# A nanobody against a WxL domain protein

The starting design is a nanobody set against a WxL domain-containing protein from Streptosporangiaceae. Its CDR1 and CDR3 loops gather around an arginine on one target strand, while CDR2 lies across a largely hydrophobic patch nearby. All structures here, and all gains, losses and neutral effects, are computational estimates rather than measurements.

Target: MTLTELTSSFTLTGVPRDVVTTAAPVTMRVTTNNFAGYTVTVQPTTPNLLPSIAGSTDVIPASLLEVSGPAQVGTFTPLNPGTPVVVDTKPSASASTGDVIANNYRITIPFVRPDIYRGTLNYIATTL

Starting nanobody: QVQLVESGGGLVQAGASLRLSCAASGSTFDSSTADMGWYRQAPGKQRELVAAIILRHNYANYADSVKGRFTISRDRAKNMVYLQMNSLKPEDTAVYYCNFLYKEGGDKYESWGQGTQVTVSS

Modelled complex:
Amino acid sequence: MTLTELTSSFTLTGVPRDVVTTAAPVTMRVTTNNFAGYTVTVQPTTPNLLPSIAGSTDVIPASLLEVSGPAQVGTFTPLNPGTPVVVDTKPSASASTGDVIANNYRITIPFVRPDIYRGTLNYIATTL
Amino acid sequence: QVQLVESGGGLVQAGASLRLSCAASGSTFDSSTADMGWYRQAPGKQRELVAAIILRHNYANYADSVKGRFTISRDRAKNMVYLQMNSLKPEDTAVYYCNFLYKEGGDKYESWGQGTQVTVSS
Repeated sequence: MTLTELTSSFTLTGVPRDVVTTAAPVTMRVTTNNFAGYTVTVQPTTPNLLPSIAGSTDVIPASLLEVSGPAQVGTFTPLNPGTPVVVDTKPSASASTGDVIANNYRITIPFVRPDIYRGTLNYIATTL
Repeated sequence: QVQLVESGGGLVQAGASLRLSCAASGSTFDSSTADMGWYRQAPGKQRELVAAIILRHNYANYADSVKGRFTISRDRAKNMVYLQMNSLKPEDTAVYYCNFLYKEGGDKYESWGQGTQVTVSS
């Protein structure tokens, strides 16, 4: 099984209290011949999105970031540093050319110091 | 439409505490984009955001001038949001406004209360 062609980065930009959503989805391709199927999960690598300006102590909890993939059925689920969020589940093998999966991200911008807050998300595909 | 009613303002001495309340009607706190804020406006100054709570995440933030002294919280069952103001300073004297905000269909919807006066004497 492979997970390929994953979007490498995205940016959400706004001012405090804006609700912002990705303009273009995060996409990936899952390829597997496992007939029981597969699950795709996402998890932040750290509990907080970290500030870029030297000396700043402001952080944004990674759980304010929300994901919507096929498993969310039109809703958004907060990320969880302690538990991966399932973004897709298929009870059968992928197409021979792979399945393209799209996720969108949303955040309500908190009242923090203006900065670039950065984090890393781990995507994992697992056979069932 | 959401209607907001503030209460709990008054005249207190520096160092005292007050708890402001904001009652919301015509809505629930269950909207996935719902956000409540407290603004204040002193005479001759612009209205400024002092505290906000992202309701879905129960996540509160504060302006630097009030961090460690003010606490925003909510009661979901009563559709209430509170601002606990401790260690009050004369500089905190202002009309305090509750604000409700949510986003639907790409548009932002906003409601304001009438305000409640807080006066802190030295």

Numbering runs sequentially along each chain, without an antibody scheme. Changes are always in the nanobody, and each mutant is built on and compared with the working design, the best so far.

## Around target R17 and F111

The first mutant combines T33Y, D35Q and N61L. T33 rests on target V19, D35 forms a salt bridge with target R17, and N61 touches target P110 and F111, hydrogen bonding to the latter's backbone. Following these changes, predicted binding is greatly reduced. No reliable pose emerges. Removing both a charge pair and a polar side chain may be costly.

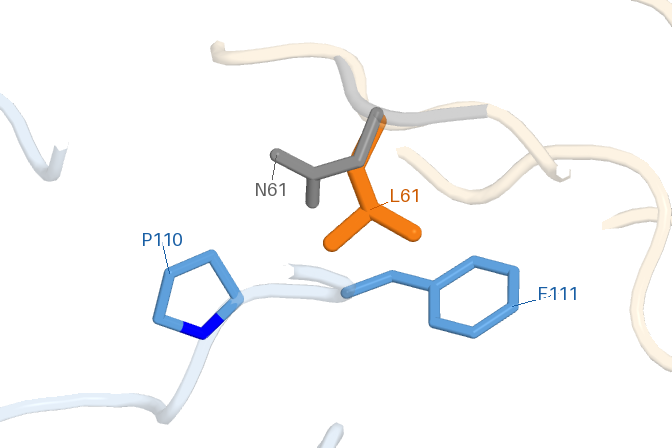
N61L beside target P110 and F111, overlaid on the earlier pose, with the old side chain gray, the new orange and target residues blue. Throughout, dashed lines are the polar contacts of just the one model drawn; only those that persist from model to model count as bonds in the text.

M36Y and N99Y replace a methionine that grazes target R17 and an asparagine that hydrogen bonds to it. Predicted binding after these changes is much weaker. The complex cannot be placed with confidence, perhaps because two rings crowd the arginine's surroundings.

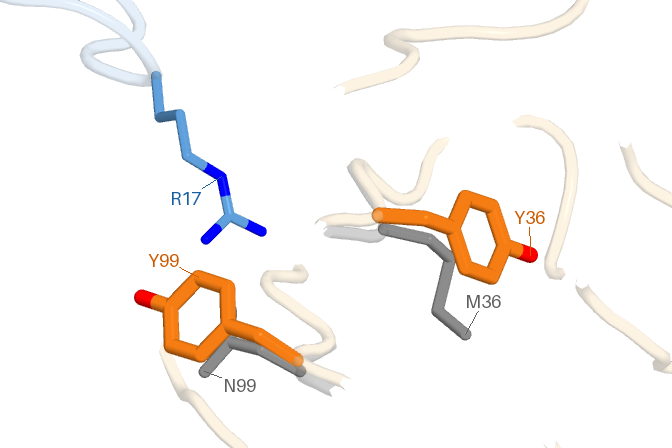
N99Y and M36Y near target R17, overlaid on the earlier pose.

## CDR2 and target L64, E66 and F111

Next come I54L, H57Y and N61F. I54 lies against target L64 and T108, H57 touches target L64 and P78 and hydrogen bonds to S63 and E66, and N61 holds the target F111 backbone. If these are introduced, the computed verdict is severe impairment. The pose shifts: L54 loses target T108, Y57 loses the S63 bond, and F61 touches F111 without bonding. The salt bridge from nanobody R56 to target E66 also goes, suggesting that the reshaped loop seats poorly.

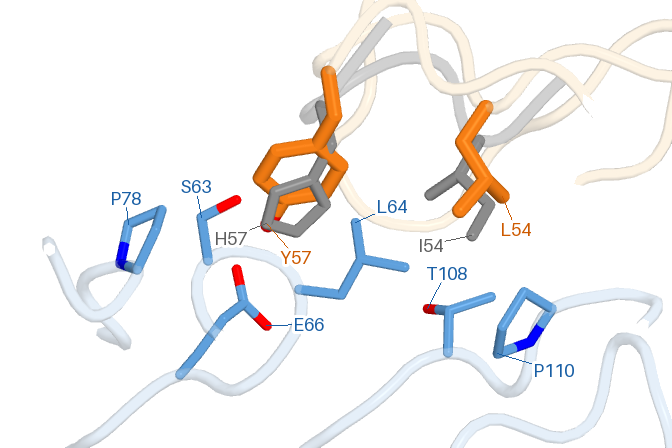
H57Y and I54L among target S63, L64, E66, P78, T108 and P110.

Another mutant carries R56S, N61F and L101F. Besides its salt bridge, R56 hydrogen bonds to the target F76 backbone; N61 bonds to target F111, and L101 leans on target R17. In their presence, modelled binding appears diminished. The pose moves, and S56 makes no lasting contact. F61 touches target F111 and V112, and F101 stays on R17, but this packing apparently cannot repay the lost polar bonds.

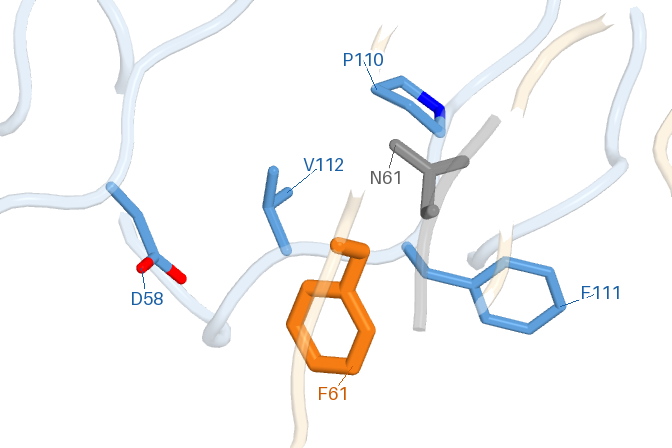
N61F with target D58, P110, F111 and V112.

G37V, N61I and L101G alter a glycine at the fringe of target R17, the asparagine bonded to target F111, and the leucine against R17. This mutant is predicted to bind far less strongly than the working design. Its placement is uncertain. Isoleucine has no side-chain hydrogen bond to offer, and glycine leaves nothing to cover the arginine; either could matter.

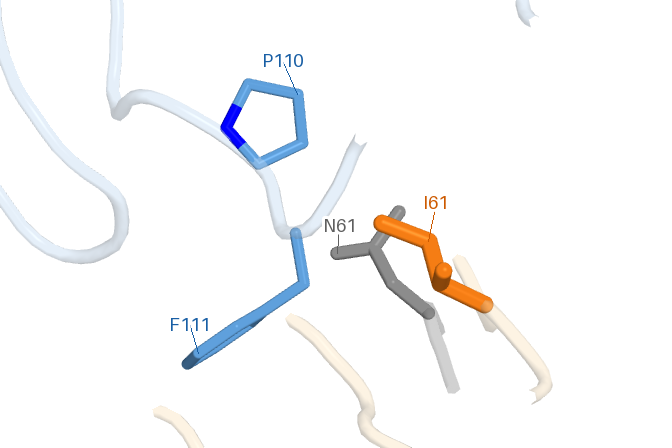
N61I beside target P110 and F111.

N61T and L101Q revisit the asparagine on target P110 and F111 and the leucine on target R17. The mutant's predicted affinity rises far above that of the working design, and both changes are carried forward. T61 keeps the bond and packing at target F111, Q101 adds a bond to the R17 backbone, and nanobody I54 now reaches target P110. Threonine's hydroxyl and methyl plausibly suit a site offering both backbone and a ring, though the two changes cannot be separated here.

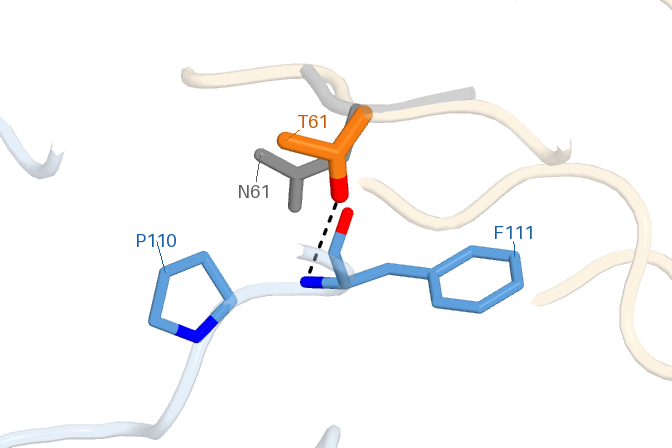
N61T beside target P110 and F111.

## The span from target V19 to P110

I54Y, T61M and K103Y replace contacts with target T108 and P110, with F111, and with V19, respectively. Following these changes, computed binding is sharply reduced. No dependable pose results. All three side chains grow bulkier, and methionine lacks the hydroxyl, so crowding and lost bonding are both candidates.

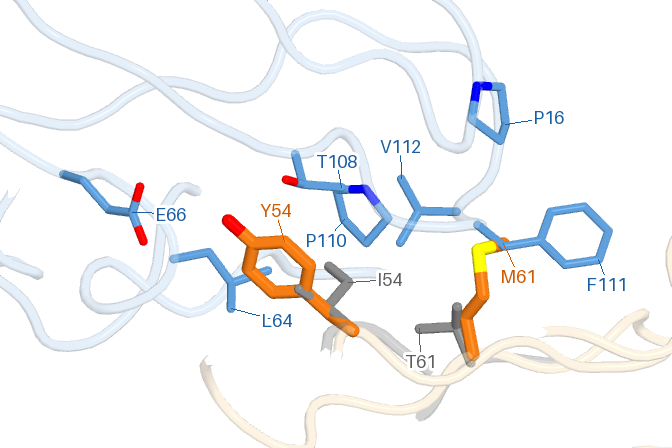
I54Y and T61M overlaid on the earlier pose, with target residues including T108, P110 and F111.

S32V, R56T and K103M act on residues bonded to target R106, to E66 and F76, and to V19, respectively. Binding after these changes is predicted to be far weaker. The model settles on no clear arrangement. Threonine is probably too short, as well as uncharged, to stand in for arginine at target E66.

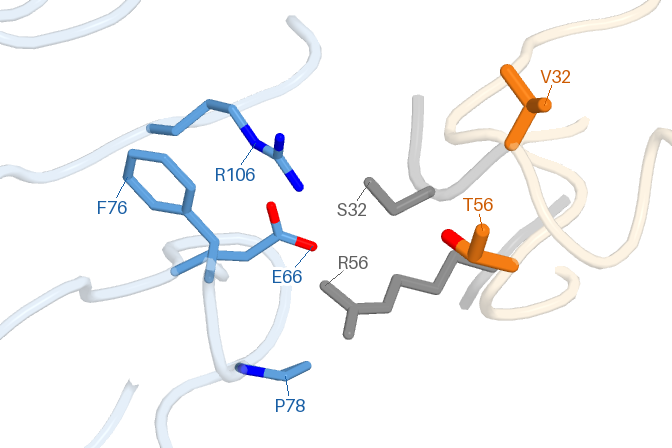
R56T and S32V overlaid on the earlier pose, with target E66, F76, P78 and R106.

T61N and Q101L restore the starting residues facing target F111 and R17, while Y109T changes a residue with no stable contact. If all three are introduced, the predicted verdict is heavy impairment. N61 still bonds to target F111, L101 merely packs on R17, and T109 makes no steady contact. Elsewhere, nanobody D64 loses its salt bridge to target R113. The result supports the earlier pair, although Y109T may contribute.

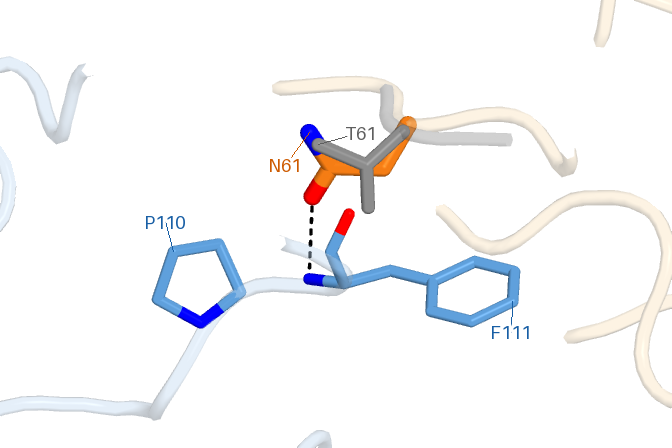
T61N beside target P110 and F111.

## CDR1 and the target strand at R17 to V19

T33Y, G37Y and K103R change a threonine against target V19 and R106, a glycine skimming R17, and a lysine bonded to V19. In their presence, predicted binding appears much diminished. There is no trustworthy pose. Tyrosines may simply not fit where such small residues sat.

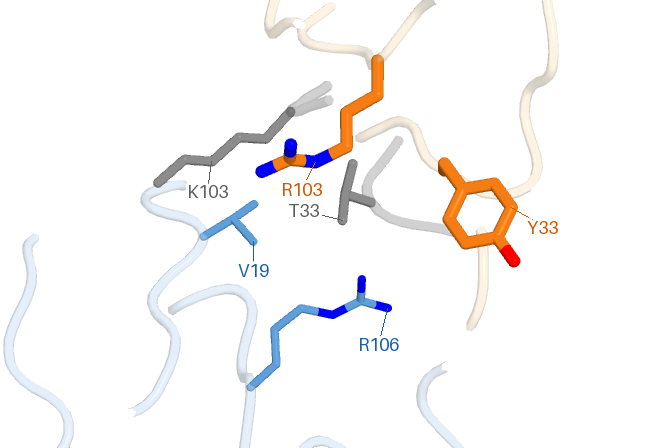
T33Y and K103R overlaid on the earlier pose, near target V19 and R106.

In the mutant with A34G, M36I and Q101L, the old alanine has no steady contact, the methionine brushes target R17, and the glutamine bonds to its backbone. It is expected to bind far less strongly than the working design. G34 and I36 contact no more than their predecessors, and L101 loses the bond. Nanobody S32 and T33 release target R106, although new salt bridges form elsewhere. An altered CDR1 shape is possible, but the contacts do not settle the cause.

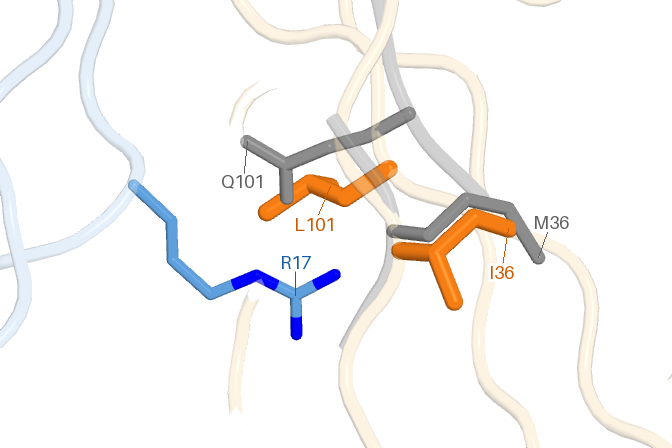
Q101L and M36I near target R17.

R56L, T61L and N99S replace residues bonded to target E66 and F76, to F111, and to R17, respectively. Predicted affinity sinks far below that of the working design. No convincing pose remains, plausibly because three separate polar anchors are disturbed at once.

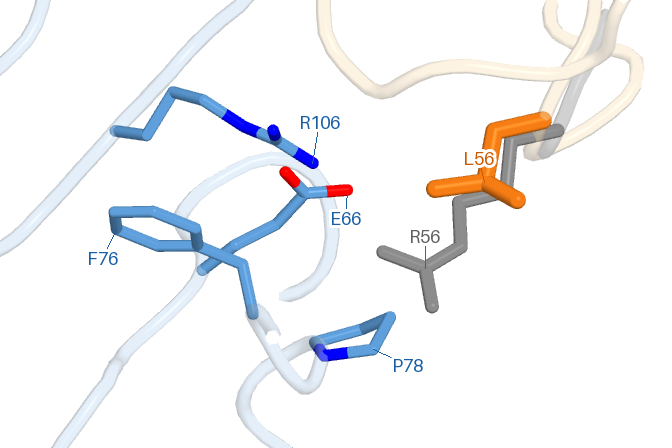
R56L overlaid on the earlier pose, with target E66, F76, P78 and R106.

D35N, M36K and A52Y all border target R17: D35 pairs with its charge, M36 grazes it, and A52 rests against it. Following these changes, modelled binding is greatly reduced. The pose is unresolved. An added positive charge and a large ring may both be unwelcome near the arginine.

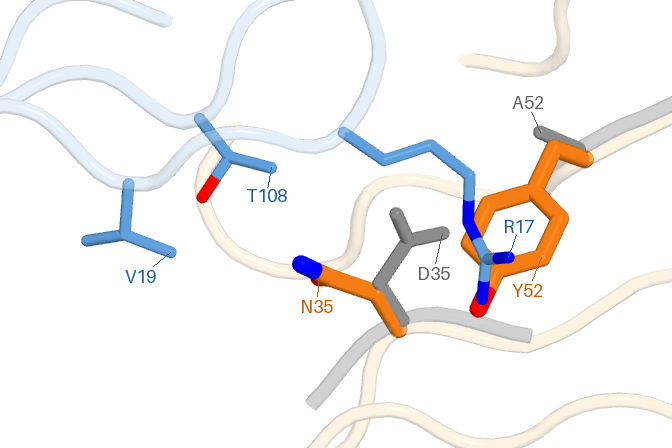
D35N and A52Y overlaid on the earlier pose, with target R17, V19 and T108.

D30G, D35T and A52V change an aspartate without lasting contact, the aspartate paired with target R17, and the alanine beside that arginine. Predicted binding after these changes is stronger, and all three join the working design. G30 stays out of contact, T35 hydrogen bonds to target R17, and V52 touches both R17 and F111. The salt bridge is therefore dispensable in this setting. Valine may fill the space between the two target residues, but its share of the gain is unknown.

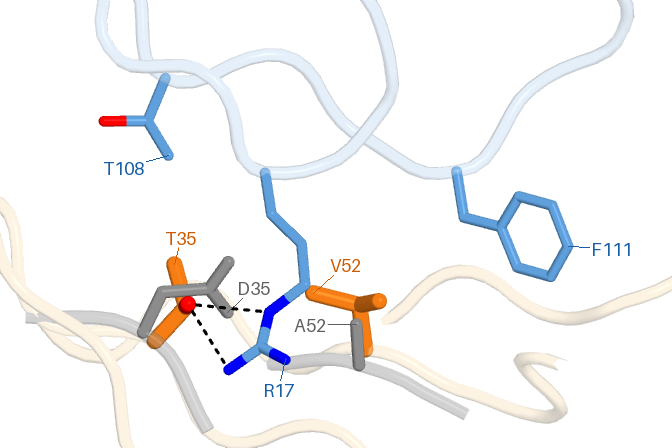
D35T and A52V with target R17, T108 and F111.

S32P, Q101L and Y109I replace a serine bonded to target R106, the glutamine bonded to target R17, and a tyrosine without steady contact. If these are introduced, the computed verdict is improvement, and all are kept. P32 and I109 make no stable contact, while L101 packs on target R17. Nanobody K103 gains a salt bridge with target D18. Proline might stiffen CDR1, though the contacts explain little. Evidently glutamine at 101 is not essential.

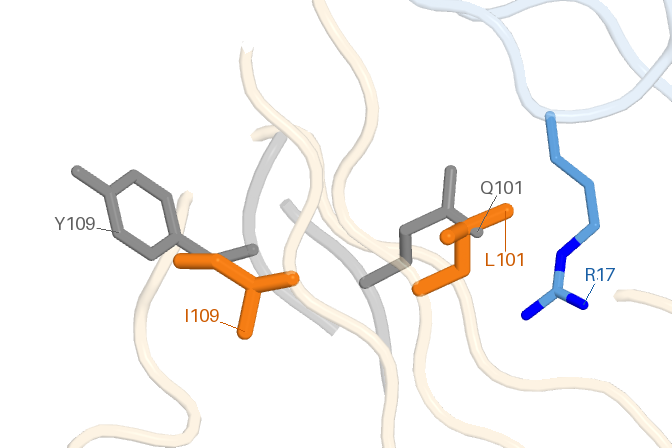
Q101L and Y109I, with target R17.

## Target E66 and the T108 to F111 stretch

T35D, I54Q and R56Y alter the threonine bonded to target R17, the isoleucine on target T108 and P110, and the arginine holding target E66 and F76. In their presence, predicted binding appears strongly diminished. D35 regains its salt bridge and Q54 bonds to the target T108 backbone but leaves P110. Y56 only skims target P78. The new polar contacts seem a poor trade for those given up.

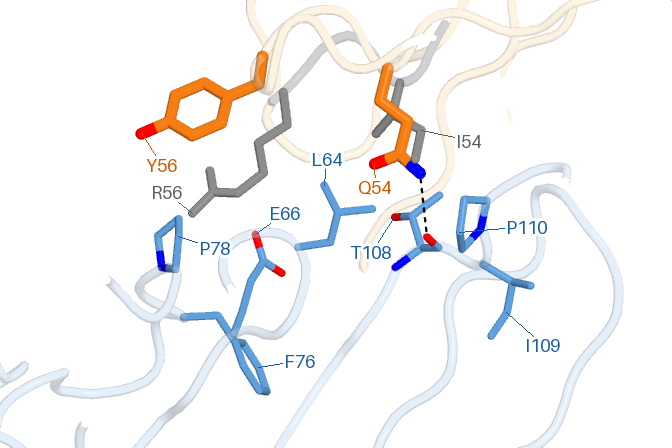
I54Q and R56Y among target residues including E66, F76, P78, T108 and P110.

R56G, T61N and L101G replace residues engaging target E66 and F76, P110 and F111, and R17, respectively. This mutant is predicted to bind much less strongly than the working design. No credible pose is found, probably because the glycines strip side-chain contacts from two distant parts of the interface.

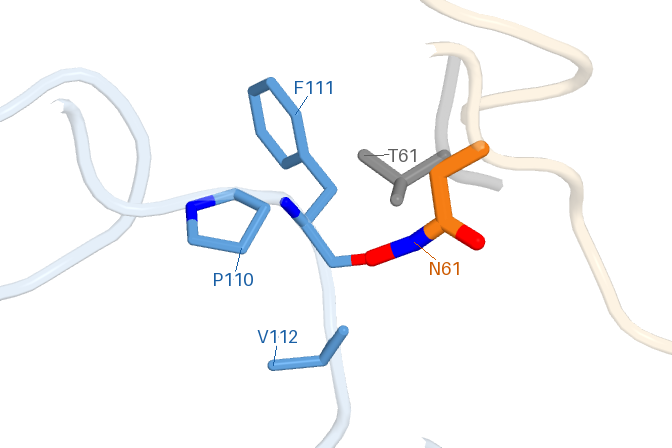
T61N with target P110, F111 and V112.

## What this target wants

The best design carries D30G, S32P, D35T, A52V, N61T and Y109I, with position 101 back at leucine. It has a confidently modelled interface and is predicted to bind far better than the start.

Final nanobody: QVQLVESGGGLVQAGASLRLSCAASGSTFGSPTATMGWYRQAPGKQRELVAVIILRHNYATYADSVKGRFTISRDRAKNMVYLQMNSLKPEDTAVYYCNFLYKEGGDKIESWGQGTQVTVSS

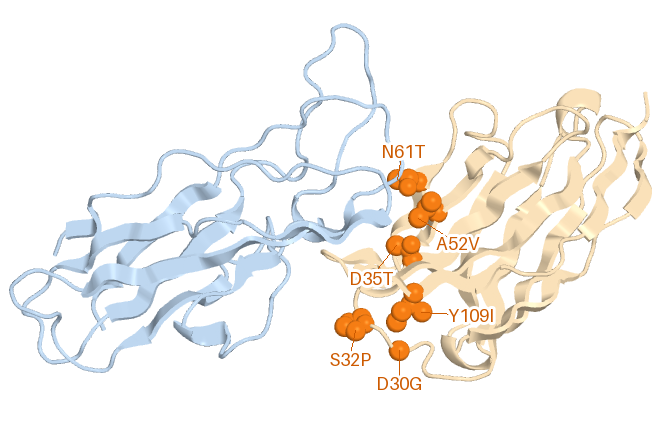
The whole final complex, with the target pale blue, the nanobody pale orange and side chains that differ from the start as orange spheres.

The predictions favor surrounding target R17 with neutral hydrogen-bonding partners, nanobody T35, Y39 and N99, plus modest aliphatic packing from V52 and L101. At target P110 and F111, they favor the compact, polar T61, supported by nanobody I54 and Y59. Nanobody R56 supplies a long, positive side chain for target E66, H57 covers target L64 and P78, and K103 pairs with target D18.

The predictions disfavor new aromatic bulk around target R17, purely hydrophobic residues at nanobody position 61, and replacing nanobody I54 or R56. Every mutant with such a change fares worse, but each carries several changes, so the evidence is firmer for combinations than for any single residue.